# Designing a minibinder against a bacterial DinB-like protein

The target is a bacterial DinB-like domain-containing protein: MTPESLVEELRASKEYFDRSSRCLQEEHSKFAPAEGMYTVAQQVAHAAQAVEWCVEGAFRPEGFDMDMEKAHAEVTRVTSLAEARAWMDRAYAKSMERIGSSTMEELQQRLPPGPVMGAVPRAAVVAAICEHTAHHRGALAVYSRLCGLKPPMPYMETEAG

The starting design is a 90-residue minibinder: MSLFFELAKSPSFQKQLEEAIKLLKEGKFDEFEELGFAKDLKRMIKSLAKNPKSPISKEMIKEIADLFGGSEELMEAIFKIFGLDYKDFK

This is the structural model for those sequences.
Amino acid sequence: MTPESLVEELRASKEYFDRSSRCLQEEHSKFAPAEGMYTVAQQVAHAAQAVEWCVEGAFRPEGFDMDMEKAHAEVTRVTSLAEARAWMDRAYAKSMERIGSSTMEELQQRLPPGPVMGAVPRAAVVAAICEHTAHHRGALAVYSRLCGLKPPMPYMETEAG
Amino acid sequence: MSLFFELAKSPSFQKQLEEAIKLLKEGKFDEFEELGFAKDLKRMIKSLAKNPKSPISKEMIKEIADLFGGSEELMEAIFKIFGLDYKDFK
Repeated sequence: MTPESLVEELRASKEYFDRSSRCLQEEHSKFAPAEGMYTVAQQVAHAAQAVEWCVEGAFRPEGFDMDMEKAHAEVTRVTSLAEARAWMDRAYAKSMERIGSSTMEELQQRLPPGPVMGAVPRAAVVAAICEHTAHHRGALAVYSRLCGLKPPMPYMETEAG
Repeated sequence: MSLFFELAKSPSFQKQLEEAIKLLKEGKFDEFEELGFAKDLKRMIKSLAKNPKSPISKEMIKEIADLFGGSEELMEAIFKIFGLDYKDFK
């Protein structure tokens, strides 16, 4: 395990998310399967927020930001898929930079005890991000099908595609 | 679903929760307050207390209550320890 291999895990996670969800377009931004569910744009925004939340929480001395009302409001104000995708791009770029500029000693330092990622190495934040992004990628595949679209398989480009 | 509940992935989450419940039931409130679990919970609940009647605050407090088995007694104790009133969120 190296900082470079962790950055590659983040890069691959982002690629799979982008490929699987790219069939959704700006006109789908406000679609939600049911009342009370996040829209397409909000799903992407929430995924982007979670990337930033994880990395910031894993590195800052005060830990994870527990202001969930603020976190919710930041996501629900997003109405544009293009805005949400720009956020996702920035979140991954910042996370890859933060991880890539870290030493293995920093990444192996254990986080304080707690419910989020307590008592595990800081590097474990990469796995948490990738799993969470994959979870929301899966939700967006269902959203895509409900919109009458066929999401591409995430792990490789097809020759037709 | 909130960032907390989607990303509360500590491998020892269940063990931490069980220790928190045990300390509360035994009346060991100072020891409860020193747990990392309790410190994170306190920060979250205090943030929600800024808007106790909002839909997100009510939903999150219900999810927290579910962690404690839906126990009104435990939730009242937790809120009192944190200097809050659980009834404000009902």

The target's site has a helical part, including H46, A50, W53 and H132, a stretch from M66 to H72, and a loop from P113 to V120. All structures and binding effects here come from computation, and none is measured. Mutations are always in the binder, and each mutant is built on and compared with the best design so far.

## The helical face and its edges

The first mutant is L7→F/D40→A/I56→F. L7 touches target W53, C54 and H132, D40 touches target M66 and P115, and I56 touches target E69 and H72. Is it predicted to bind more tightly than the starting design?

Result: Yes, and all three mutations are carried forward. F7 adds target A50, M117 and A128, F56 adds target M68, and A40 keeps P115. Larger rings may fill space better while alanine removes a charge from nonpolar surroundings, but their shares cannot be separated.

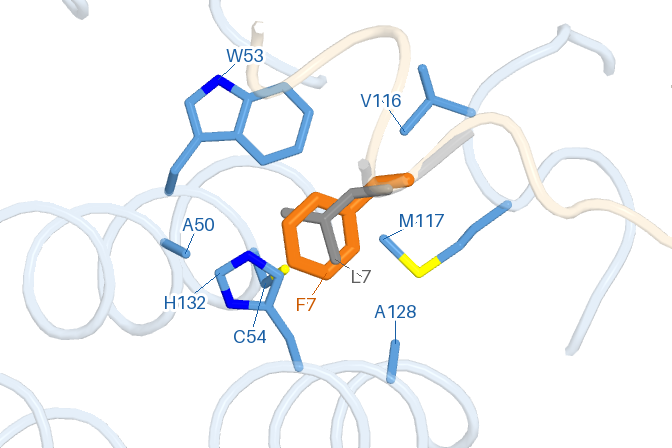
Binder L7→F among target A50, W53, C54, M117, A128 and H132, with the old side chain gray, the new one orange and target residues blue. Here and below, any dashes link polar atoms that lie close in one sampled model; the text goes by what most predictions agree on, which may be fewer bonds.

Near the binder's N-terminus, S2 rests against target M68. How does S2→N change predicted affinity?

Result: It probably leaves it unchanged. N2 only grazes M68, suggesting that this contact matters little.

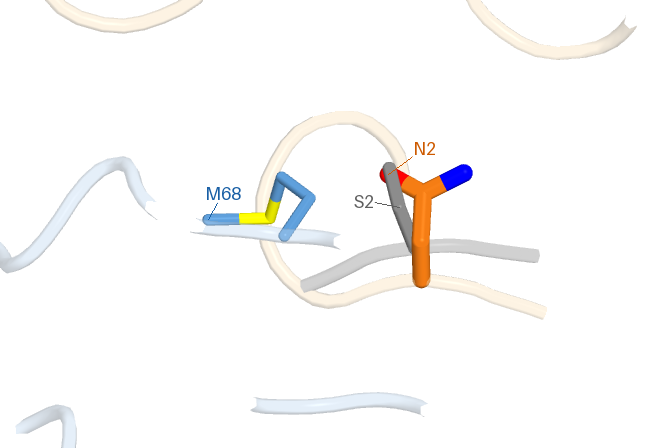
Binder S2→N beside target M68.

Next is E6→Q/S47→T/F56→H. E6 hydrogen-bonds to target H46 and H132, S47 touches target D67, and F56 lies against target M68, E69 and H72. Does modelled binding get worse or better?

Result: Much worse, most likely. All three positions keep their partners, and H56 even hydrogen-bonds to E69, so the contacts explain little. Losing the charge at 6 or the nonpolar ring at 56 could be responsible.

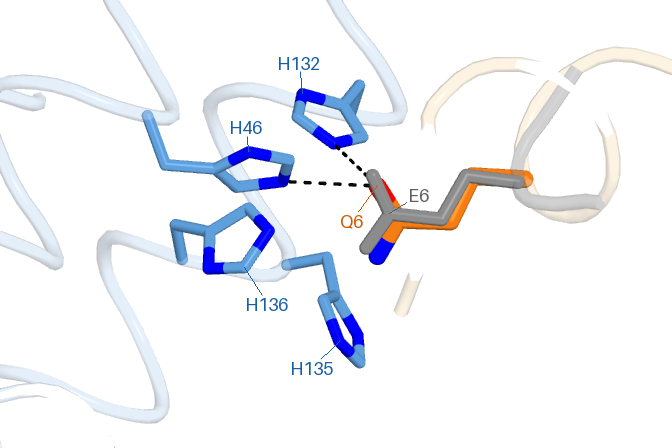
Binder E6→Q near target H46, H132, H135 and H136.

In F7→L/G36→S/F37→Y, F7 starts out between target W53 and H132 and their neighbours, G36 skims target P113 to P115, and F37 touches P115. Is this mutant predicted to bind more tightly than the best design so far?

Result: No; binding is much weaker. L7 retains only W53, while S36 skims P113 and Y37 keeps P115. An underfilled pocket at 7 is a plausible cause, though the other mutations may contribute.

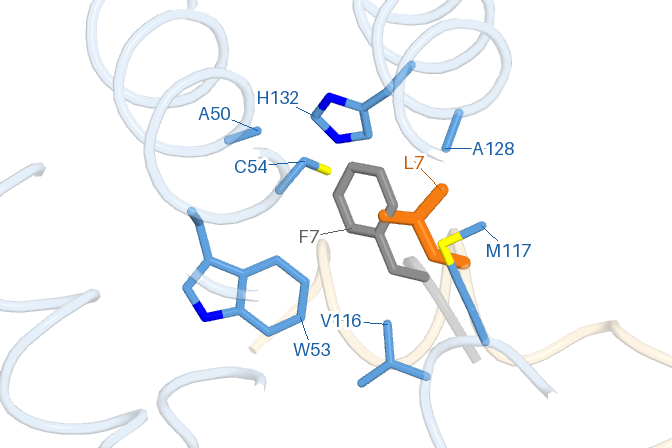
Binder F7→L among target A50, W53, C54, M117, A128 and H132.

Binder L3 lies against target Q49, A50, W53 and M68, and S47 against target D67. How does L3→M/S47→D change predicted affinity?

Result: It probably lowers it. M3 loses M68, and D47 puts a negative charge beside the negative D67. Either could account for the drop.

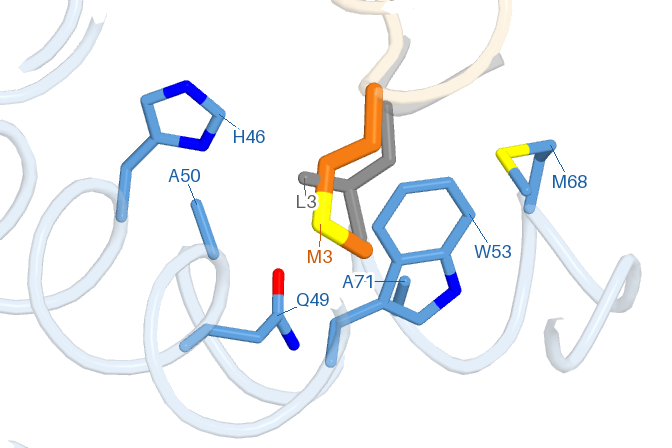
Binder L3→M near target Q49, A50, W53 and M68.

E6→D shortens the acidic side chain that hydrogen-bonds to target H46 and H132. Does modelled binding get worse or better?

Result: Most likely neither. D6 keeps both hydrogen bonds, so these histidines appear to accept a carboxylate of either length.

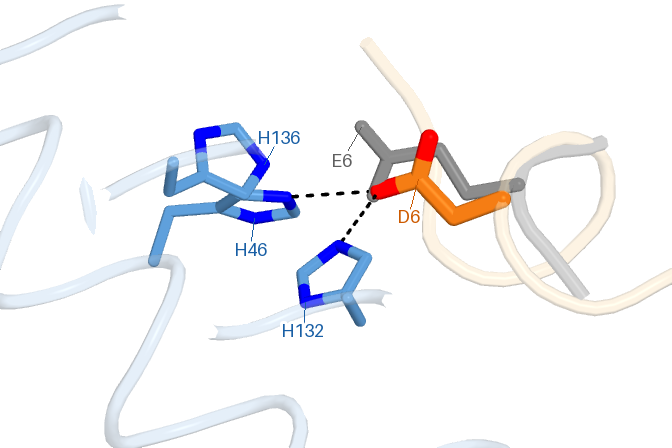
Binder E6→D near target H46, H132 and H136.

In binder helix 5, S57 hydrogen-bonds to target E69. Is S57→Y predicted to bind more tightly?

Result: No; binding is weaker. Y57 loses the bond and hardly reaches E69. Tyrosine has a hydroxyl too, but its long ring probably holds it in the wrong place.

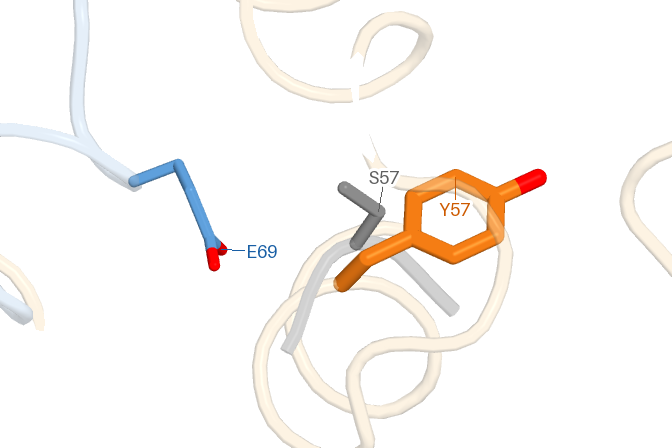
Binder S57→Y beside target E69.

## The nonpolar centre and the P115 loop

L3→M/F37→L/F56→K alters L3, on target Q49, A50, W53 and M68; F37, on target P115; and F56, on target M68, E69 and H72. How does it change predicted affinity?

Result: It probably lowers it sharply. L37 keeps P115, but M3 loses M68 and K56 retains only H72. Uncovering the nonpolar M68 at both positions may be the cost.

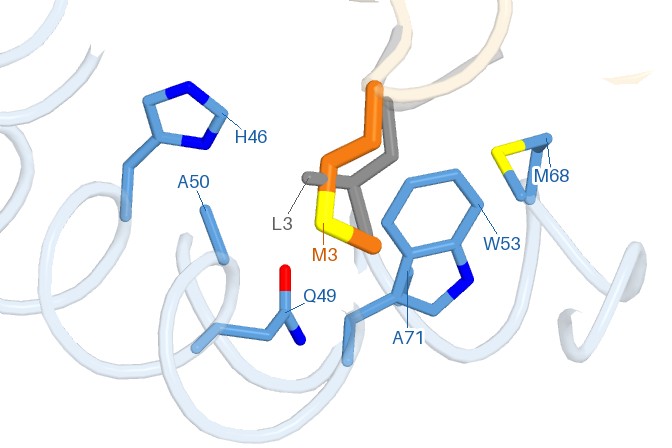
Binder L3→M beside target Q49, A50, W53 and M68.

Binder F4 sits among target M66, M68, P115 and V116, while G36 skims target P113 to P115. With F4→W/G36→H, does modelled binding get worse or better?

Result: Much worse, most likely. H36 now touches P113, but W4 loses V116, and binder F7 no longer nestles against target M117. Tryptophan may be too bulky here, though histidine could share the blame.

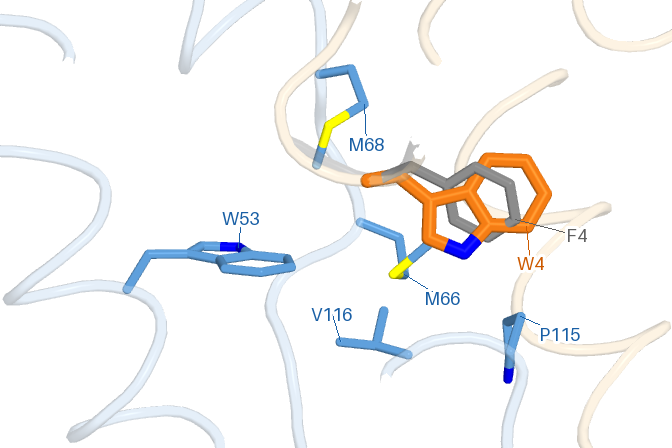
Binder F4→W among target W53, M66, M68, P115 and V116.

Consider L3→M/F7→N/Q16→L. L3 and F7 flank target A50 and W53, and Q16 hydrogen-bonds to the backbone of target G114. Is this mutant predicted to bind more tightly?

Result: No; binding is much weaker. The binder cannot be placed reliably, so its contacts are unknown. Chemically, asparagine suits a largely nonpolar pocket poorly, and leucine cannot make Q16's hydrogen bond.

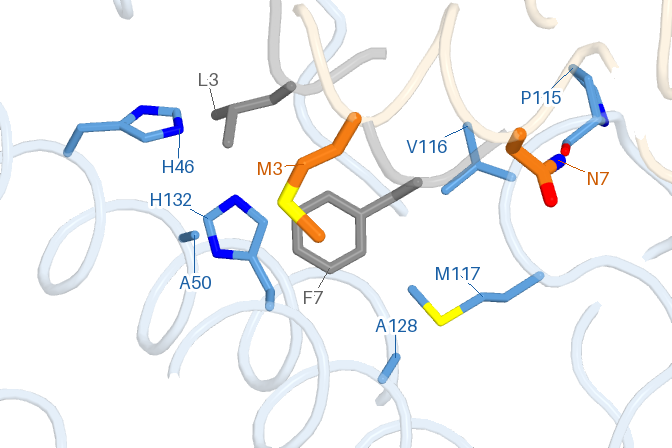
Binder L3→M/F7→N laid onto the earlier design's pose, near target H46, A50, M117, A128 and H132.

In binder helix 4, G36 makes only glancing contact with target P113, G114 and P115. How does G36→P change predicted affinity?

Result: It probably raises it, and the mutation is carried forward. P36 settles against P113, and binder K50 gains a salt bridge to target D67. Histidine also reached P113, so proline's compact, rigid ring may matter more than the contact itself.

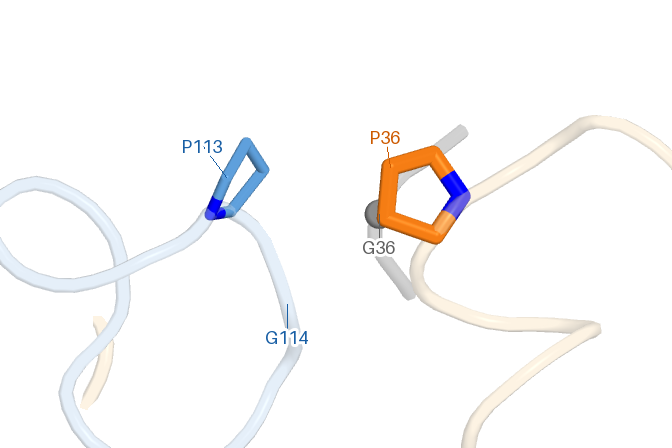
Binder G36→P beside target P113 and G114.

Binder L3 now touches target H46, Q49, A50, W53 and M68. With L3→N, does modelled binding get worse or better?

Result: Worse, most likely. N3 keeps only A50 and W53. A polar amide of similar size apparently cannot replace leucine's hydrocarbon surface.

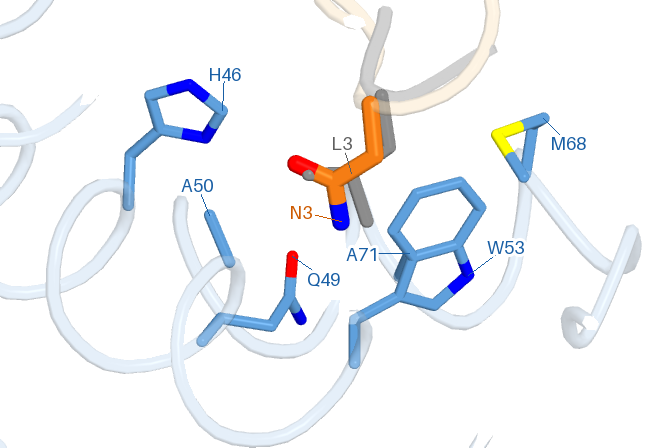
Binder L3→N among target H46, Q49, A50, W53 and M68.

In F7→I/S10→L, F7 begins in its pocket by target W53 and H132. S10 touches target P115 and M117 and hydrogen-bonds to the backbone of target G114, P115 and G118. Is this mutant predicted to bind more tightly?

Result: No; binding is much weaker. I7 reaches only target W53 and V116, and L10 only V116, without the hydrogen bonds. Isoleucine may underfill the pocket while leucine crowds the loop.

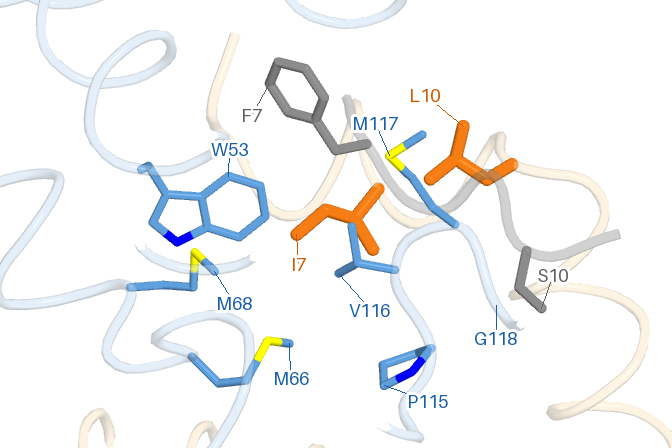
Binder F7→I/S10→L near target W53, P115, V116, M117 and G118.

S10→A/R43→K changes that same serine on the target's P115 loop, along with R43, which touches target M66. How does it change predicted affinity?

Result: It probably raises it, and both mutations are carried forward. A10 loses the bonds to G114 and G118 but keeps the backbone bond to P115 and its contacts with P115 and M117. K43 stays on M66. The hydroxyl seems dispensable, but the contacts do not explain the gain or assign it to either mutation.

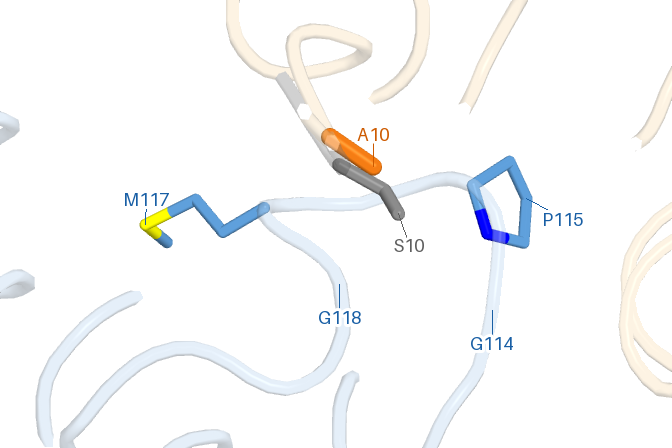
Binder S10→A beside target G114, P115, M117 and G118.

## The acidic rim and neighbouring contacts

Binder F13 leans on target P115, and K50 forms a salt bridge with target D67. With F13→G/K50→R, does modelled binding get worse or better?

Result: Worse, most likely. R50 bridges to both D67 and target E69, but G13 has no stable contact. Losing the ring, and putting a flexible glycine in helix 2, may outweigh the extra charge pairing.

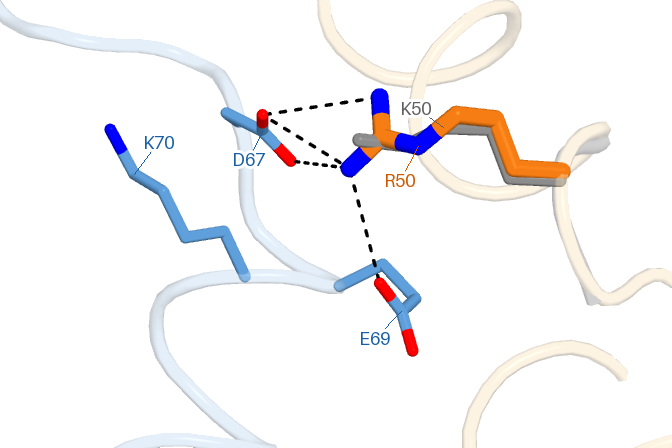
Binder K50→R near target D67, E69 and K70.

F4→R/S57→K replaces F4, among target M66, M68, P115 and V116, and S57, which now just brushes target E69. Is this mutant predicted to bind more tightly?

Result: No; binding is much weaker. K57 forms a salt bridge with E69, but R4 finds no lasting partner, and binder L3 loses target H46, Q49 and A50. A charge in this nonpolar pocket probably unsettles helix 1.

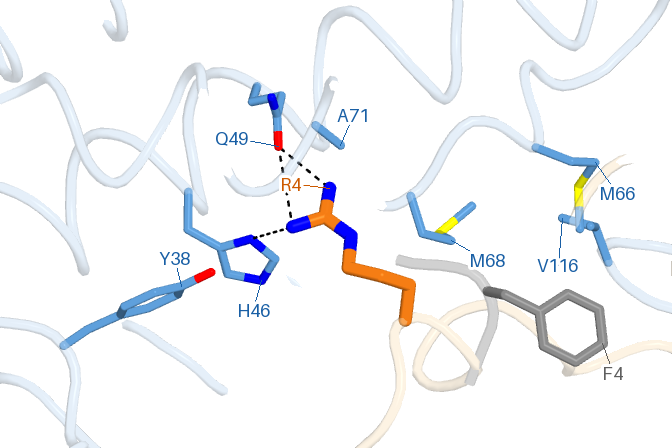
Binder F4→R with target H46, Q49, M66, M68 and V116.

F4→T changes only that ring among target M66, M68, P115 and V116. How does it change predicted affinity?

Result: It probably lowers it sharply. T4 makes only faint contact with M68. With nothing else mutated, this is direct evidence that position 4 matters, probably because its ring fills the pocket.

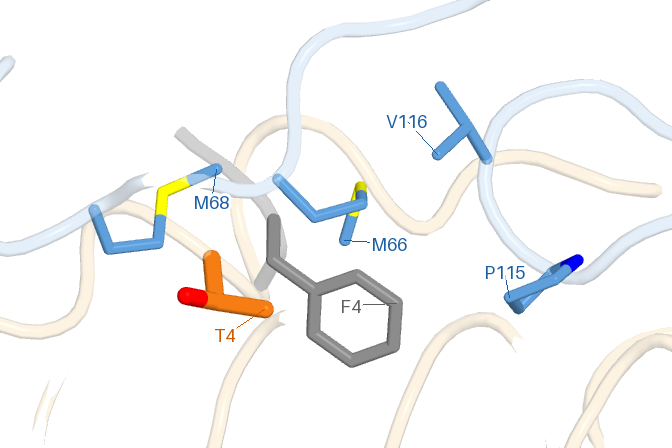
Binder F4→T among target M66, M68, P115 and V116.

Binder S12 has no persistent partner, and P36 rests on target P113. With S12→A/P36→D, does modelled binding get worse or better?

Result: Much worse, most likely. A12 skims target M117 and G118, and D36 still touches P113, but binder A10 loses its hold on target P115. Swapping proline for a charged residue may disturb the fit along the loop, although S12→A is not tested alone.

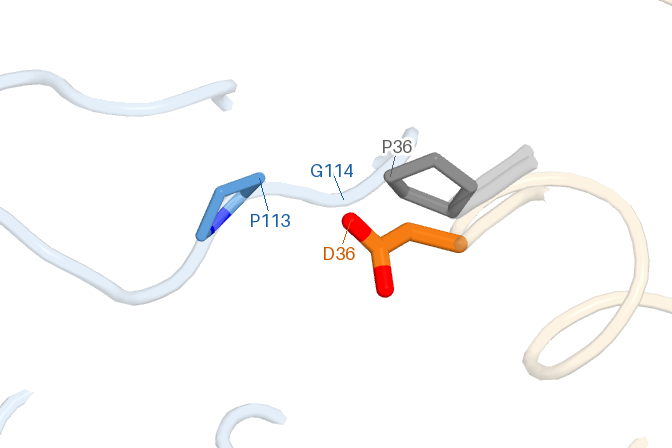
Binder S12→A/P36→D, shown at P36→D beside target P113 and G114.

## The whole interface

The best design overall carries L7→F/S10→A/G36→P/D40→A/R43→K/I56→F. It has a confidently modelled interface and is predicted to bind far better than the start.

Its sequence is: MSLFFEFAKAPSFQKQLEEAIKLLKEGKFDEFEELPFAKALKKMIKSLAKNPKSPFSKEMIKEIADLFGGSEELMEAIFKIFGLDYKDFK

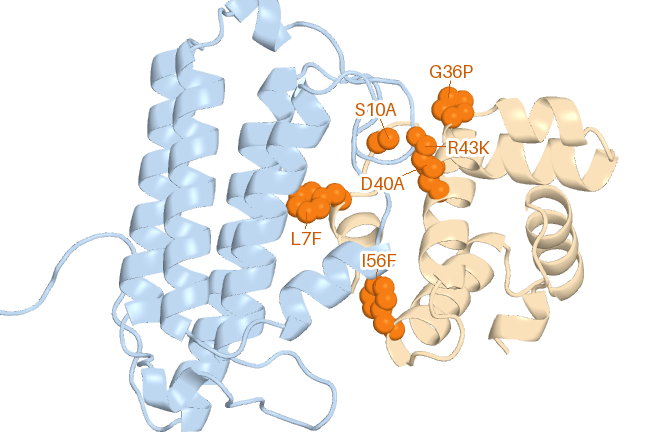
The final complex, with the target pale blue, the binder pale orange and side chains that differ from the start as orange spheres.

The predictions favor a nonpolar anchor on binder helix 1: leucine at 3 against target A50, W53 and M68, phenylalanine at 4 among target M66, M68, P115 and V116, and phenylalanine at 7 between target W53 and H132. Single mutations support positions 3 and 4, while the case for 7 rests on combined ones. At binder position 6, either acid suits target H46 and H132.

Along the target's P115 loop, the predictions favor proline at binder position 36 and, less certainly, small residues at 10 and 40 and rings at 13 and 37. Phenylalanine at 56 covers target M68 and H72, and lysine at 50 complements target D67.

They argue against polar or charged replacements in the anchor, tyrosine at 57 and, more tentatively, extra bulk at 4 or 10 and an acid at 36 or 47. In these models, new salt bridges at the rim do not make up for lost nonpolar contact.